Substitutions in a nanobody directed at a YokE-like PH domain

The target was a YokE-like PH domain-containing protein from Paenisporosarcina.

Target sequence: MNKEQHAMIVYTEVERKIDFYYKLQKIATHHELTITSENVTTARTKFTLNQVLDVSYRPFSSEAGILYLHTNQGVFPFNIHSNPQTFIDTFRSFK

Starting nanobody, numbered sequentially: EVQLVESGGGVVQPGGSLRLSCVASRISVSLRSMAWYRQTPGNQRDWLATILFFGDKFYADSVKGRFTVSRDNAKNTVYLQMNSLRPEDTALYYCRDQQSDYWGQGTLVTVSS

Here is the predicted structure of the unmutated complex.
């Protein structure tokens, strides 16, 4: 049986809510962006690998940046705080 | 609570132009990846254009060179300028916040001779 190849990177989403005291709060949650030979999976969507045309990265600072999935359904940004090179290399290896 | 309201649709002749507007509330378009889609009856929604919060713009091949996405942060509004319209551009047009999956109600564009 062949092992399924995959990579994972953690991304964050910041949600702004009005609390009980009518104050704006920022709530950060962590999610996984994963890739296998068949799919790229986000917290909200599972894309087939063919739907994802490219993966690119724009560094925001020395420790953070935005990873983009270029898909036939849009270009989706992901806030990451780690080096995306392994994720990008894995995506490229499947193309 | 989050609302996206499209407007600017209408009837136009082939070769004509329209500008669609998407006014957002409860989110800031300057901090979001905002996009335009269209849908014909019985079909899935087709992605057309995305504007990232950095201002970078991306287009589907079918509209590249004819459509331009933009925004006005002061008005919290995203635009789709549609030029050189064709009958196959006839559809219900939606805007979307790609990061939280909020959709607008749609505005109808009809391109007919």
């Amino acid at each position: 049986m062949n092992k399924e190849q995959h990579a994972m990177i953690v991304y964050t989403e910041v949600e702004r809510k009005i609390d009980f005291y009518y104050k704006l709060q920022k709530i950060a949650t962590h999610h996984e962006l994963t890739i296998t030979s068949e799919n790229v999976t986000t917290a909200r969507t599972k894309f087939t690998l063919n739907q994802v045309l490219d993966v690119s990265y724009r560094p925001f600072s020395s420790e953070a940046g935005i990873l983009y999935l270029h898909t036939n359904q849009g270009v989706f940004p992901f806030n990451i705080h780690s080096n995306p090179q392994t994720f990008i290399d894995t995506f490229r290896s499947f193309k | 609570e989050v609302q996206l309201v499209e407007s600017g649709g209408g009837v136009v002749q082939p070769g004509g132009s329209l500008r669609l507007s998407c006014v957002a509330s409860r989110i800031s378009v300057s901090l979001r990846s905002m996009a335009w889609y269209r849908q014909t009856p019985g079909n899935q929604r087709d992605w057309l254009a995305t504007i990232l919060f950095f201002g970078d713009k991306f287009y589907a091949d079918s509209v590249k060179g004819r459509f331009t996405v933009s925004r006005d942060n002061a008005k919290n509004t995203v635009y789709l300028q549609m030029n050189s319209l064709r009958p196959e551009d006839t559809a219900l047009y939606y805007c979307r916040d790609q990061q939280s999956d909020y959709w607008g109600q749609g505005t109808l564009v009809t391109v007919s001779s």

Every structure and outcome described here was computed, and none was measured in an experiment.

The first variant, Q99L in the nanobody's CDR3, reduced predicted binding. Gln99 had rested against target Pro77 and made a backbone hydrogen bond to target Arg44. With leucine, the complex could not be modelled reliably, so the cause was unclear. The starting design remained the template.

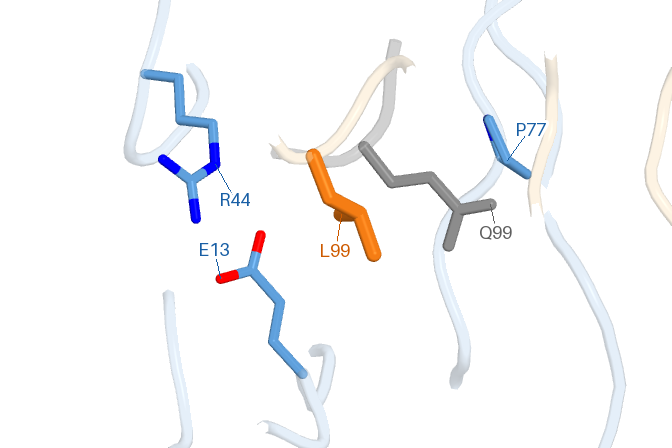
Q99L is overlaid on the template's pose near target Glu13, Arg44 and Pro77, with the old side chain gray, the new one orange and target residues blue. Dashes in these pictures mark polar contacts in a single prediction; the discussion ignores those that don't recur across predictions.

Next door, Q98F lowered predicted affinity. Gln98 had hydrogen-bonded to the backbone of target Val75 and lain against Phe76. A phenyl ring cannot form that bond, which may explain why no dependable binding pose emerged.

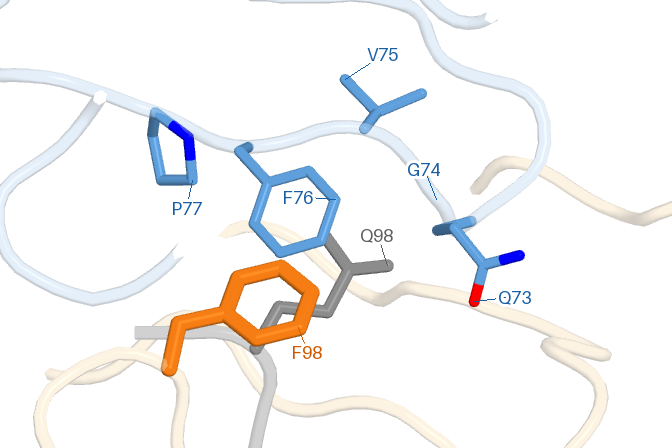
Q98F is shown with target residues Gln73 through Pro77.

In CDR2, F53Q was predicted to strengthen binding greatly. Both phenylalanine and glutamine lay against target Ile66, so that contact did not explain the gain, although a polar amide may have suited the surroundings better. This variant became the template.

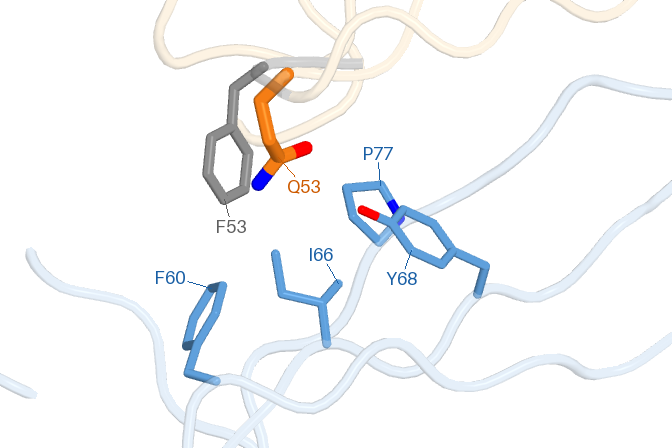
F53Q appears beside target Phe60, Ile66, Tyr68 and Pro77.

Predicted affinity was much lower with F58L, also in CDR2. The nanobody's Phe58 had covered target His70 and Val75, whereas leucine reached only Val75. Nanobody Thr50 lost its own contact with Val75, and new contacts from Gln53 to target Tyr68 and Pro77 did not compensate. A branched side chain appeared to be a poor replacement for the flat ring.

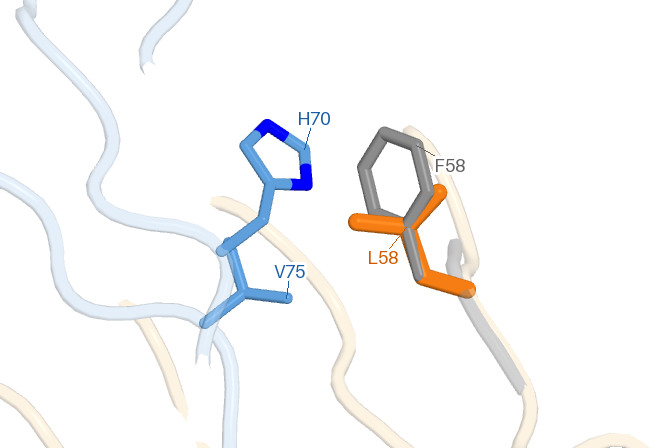
F58L is shown with target His70 and Val75, the template overlaid on the variant's pose.

The CDR2 substitution D56F was predicted to be severely damaging. Asp56 had formed a salt bridge with target Arg58, and the variant had no convincing docked structure. The likely cost was leaving that arginine without a negatively charged partner.

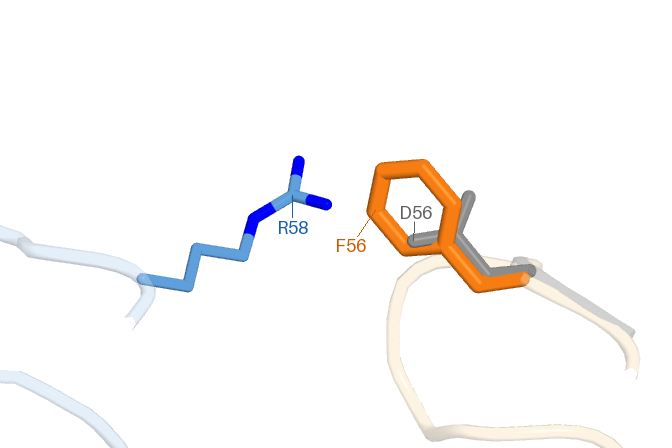
D56F is overlaid on the template's pose beside target Arg58.

With F58H, predicted binding was essentially unchanged, and the template was kept. Like leucine, histidine touched target Val75 but not His70, and nanobody Gln53 again gained target Tyr68 and Pro77, this time leaving Ile66. Losing His70 therefore could not alone account for leucine's result. The comparison suggested that a flat aromatic ring, shared by histidine and phenylalanine, mattered more.

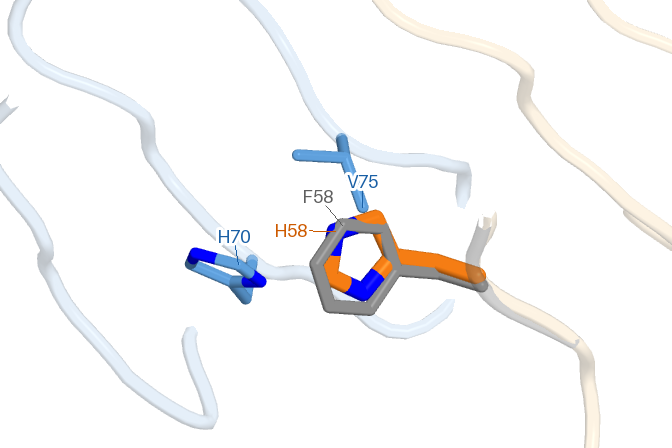
F58H appears with target His70 and Val75.

T50V, in CDR2, sharply reduced predicted binding. Thr50 had sat against target Val75, but the valine variant could not be placed with confidence. Valine is nearly the same shape, with a methyl in place of the hydroxyl, so the hydroxyl may have mattered, although the target contacts did not show how.

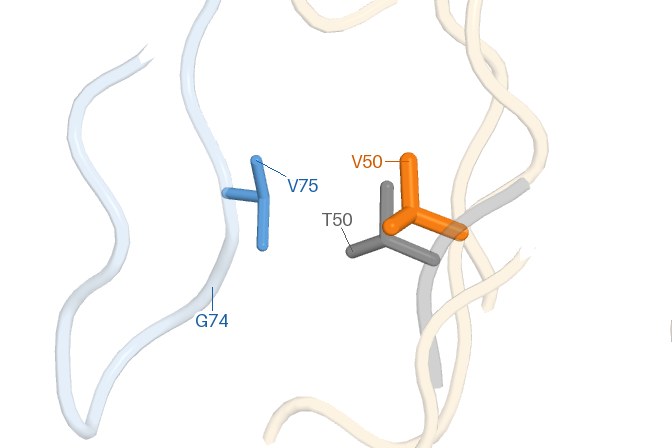
T50V is shown beside target Gly74 and Val75.

Combining L52R and F58L in CDR2 gave much lower predicted affinity. Leu52 had touched target Tyr68 and Val75, and Phe58 had touched target His70 and Val75. No reliable complex was obtained once both neighbours of that valine were changed. Since F58L alone had already been very costly, the arginine's share could not be judged.

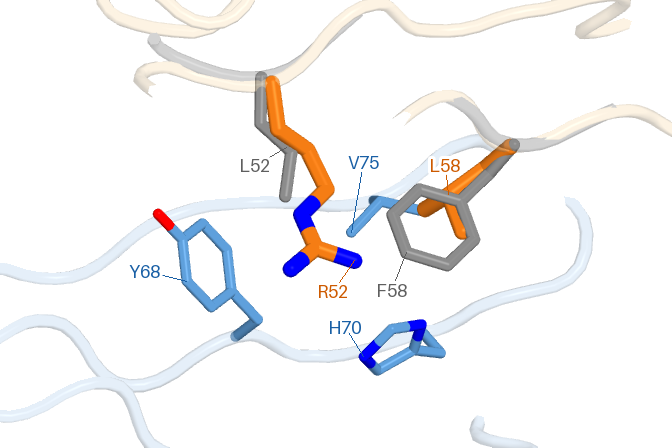
L52R and F58L are overlaid on the template's pose near target Tyr68, His70 and Val75.

F54V, in the same loop, was predicted to weaken binding. Phe54 had spanned target Arg58, Phe60 and Ile66, while valine retained only Arg58. The smaller side chain was probably too short to cover the two hydrophobic residues.

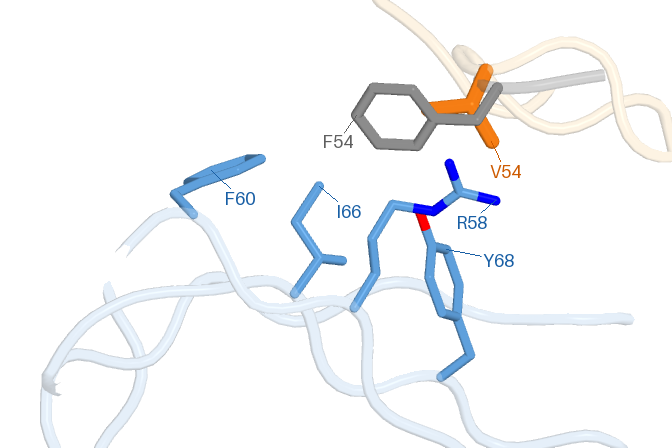
F54V appears among target Arg58, Phe60, Ile66 and Tyr68.

The CDR3 pair R96V and Q98K greatly reduced predicted binding. Arg96 had only grazed target Phe76, while Gln98 had lain against that ring and bonded to the backbone of Val75. The variant's placement was uncertain. Losing the glutamine amide was a plausible cause, as in Q98F, but the two substitutions could not be separated.

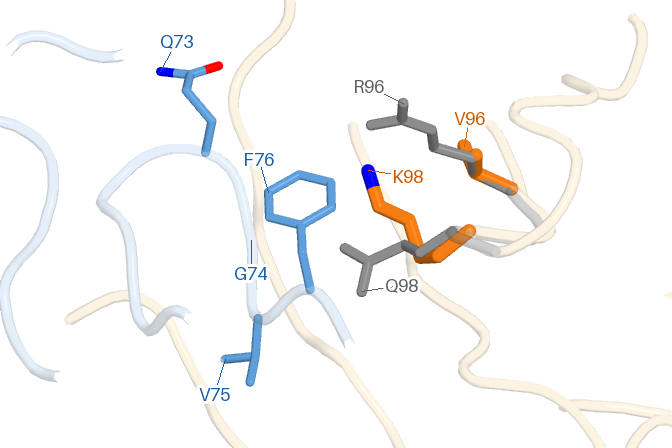
R96V and Q98K are overlaid on the template's pose near target Gln73 through Phe76.

Predicted affinity was lower with S100D in CDR3. Serine had brushed target Arg44, and aspartate brushed target Val14 instead, while nanobody Arg26 gained a backbone hydrogen bond to target Arg16. These contacts did not explain the loss, though an added negative charge near target Glu13 and Glu15 may have been unfavourable.

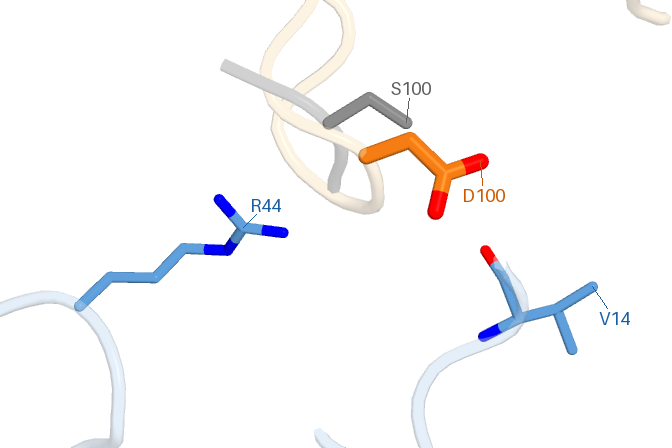
S100D is shown with target Val14 and Arg44.

Back in CDR2, D56A was predicted to weaken binding markedly. It removed the carboxylate that paired with target Arg58 and left no trustworthy pose. Because small alanine and bulky phenylalanine fared alike, the missing charge was a better explanation than size.

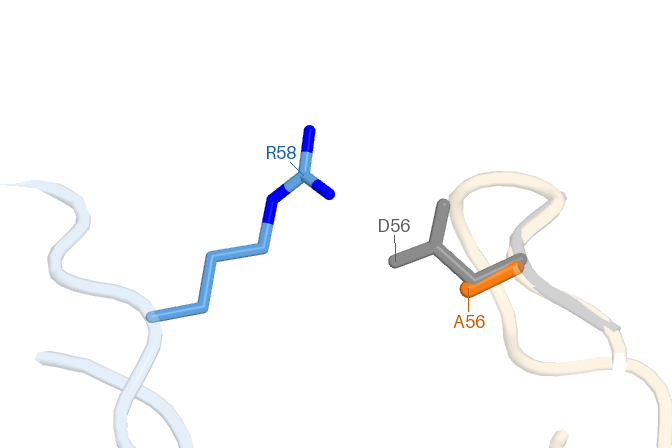
D56A is overlaid on the template's pose next to target Arg58.

Together, S33G in CDR1 and L52N in CDR2 were predicted to be highly damaging. Ser33 had met target Pro77, and Leu52 had met target Tyr68 and Val75. Glycine removes a side chain and asparagine makes a nonpolar contact polar, so either could have loosened the fit, but the modelled complex was too uncertain to tell.

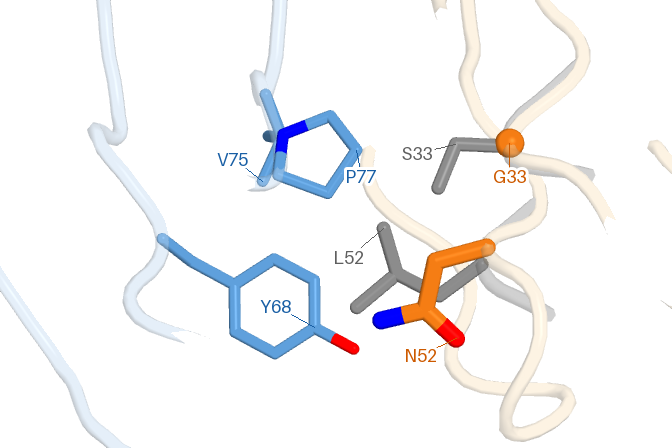
S33G and L52N are overlaid on the template's pose near target Tyr68, Val75 and Pro77.

R96F, in CDR3, made predicted affinity far lower. Arginine's light touch on target Phe76 gave way to no consistent contact. The effects spread further: nanobody Ser33 and Gln99 lost target Pro77, and Gln98 lost target Phe76. Arg96 may thus have held its neighbours in position, a role also consistent with the earlier variant containing R96V.

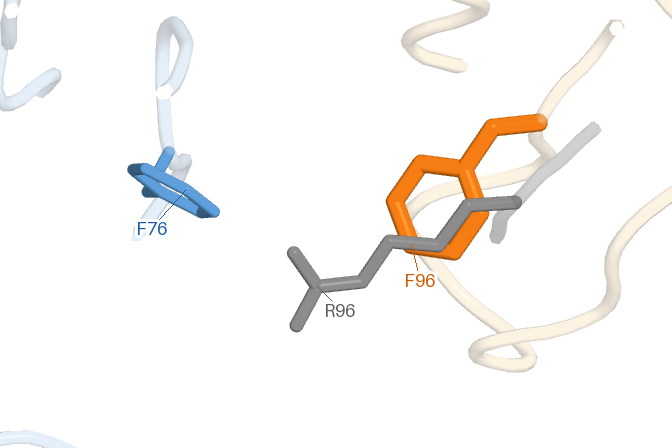
R96F appears beside target Phe76.

Pairing L52A in CDR2 with S100L in CDR3 improved predicted binding. Ala52 kept target Tyr68 but gave up Val75, and Leu100 lightly touched target Glu15 as well as Arg44. The nanobody shifted, bringing its Leu31 against target Arg16, its Arg32 into a salt bridge with target Glu15, and its Gln53 onto target Pro77. In exchange, Thr50, Phe54 and Gln99 lost target Val75, Arg58 and Pro77, respectively. The added CDR1 contacts may have outweighed these losses, but neither substitution could be credited alone. Both were carried into the template.

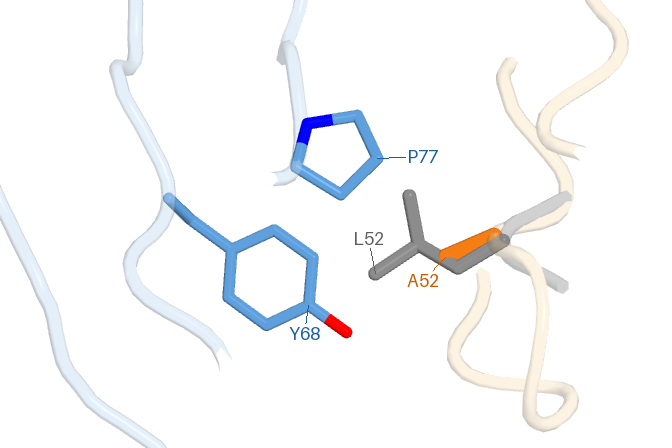
L52A is shown with target Tyr68 and Pro77, the previous template overlaid on the new pose.

On this template, Q99L was tried again and was predicted to be advantageous. Gln99 now lay against target Glu13 and hydrogen-bonded to Glu15 and the backbone of Val14. Leucine gave up those two bonds, kept the backbone bond to target Arg44, and rested against both glutamates, presumably along their nonpolar stems. Nanobody Arg32 also lost its salt bridge. The shifted surroundings probably explained why a previously unfavourable substitution now helped, and it was retained.

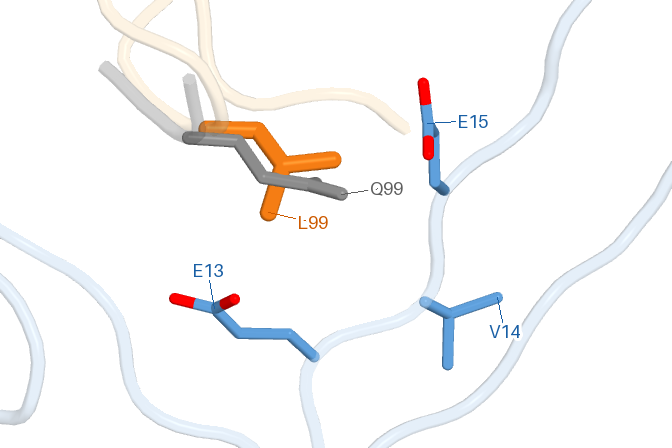
Q99L appears with target Glu13, Val14 and Glu15.

This variant was the best overall. It carried L52A, F53Q, Q99L and S100L, had a confidently modelled interface, and far exceeded the starting design in predicted affinity.

Final sequence: EVQLVESGGGVVQPGGSLRLSCVASRISVSLRSMAWYRQTPGNQRDWLATIAQFGDKFYADSVKGRFTVSRDNAKNTVYLQMNSLRPEDTALYYCRDQLLDYWGQGTLVTVSS

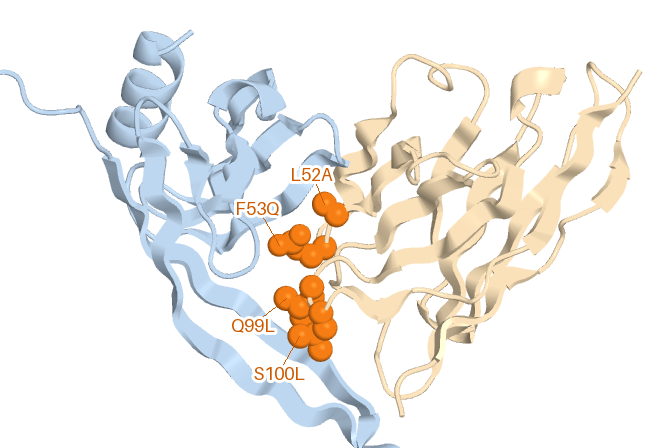
The whole final complex is shown with the target pale blue, the nanobody pale orange and the side chains that differ from the start as orange spheres.

Overall, the predictions favoured a binder that covered the target's strands and hydrogen-bonded to their backbone. In CDR2, they favoured aspartate at 56 opposite target Arg58, a large hydrophobic ring at 54 over target Phe60 and Ile66, an aromatic ring at 58 against target Val75, threonine at 50 and glutamine at 53. In CDR3, they favoured Gln98 for the backbone of target Val75 and Arg96 as an apparent support. Ala52 and Leu100 helped as a pair, and Leu99 helped in the shifted pose that followed. In that pose, CDR1 engaged target Arg16 and Ile18, while framework Tyr37 and Trp47 met the target stretch from Gln73 to Val75.

The predictions argued against removing the charge at binder position 56 or 96, replacing the rings at 54 and 58 with branched aliphatic side chains, or giving up the hydroxyl at 50 or the amide at 98. They also disfavoured aspartate at 100.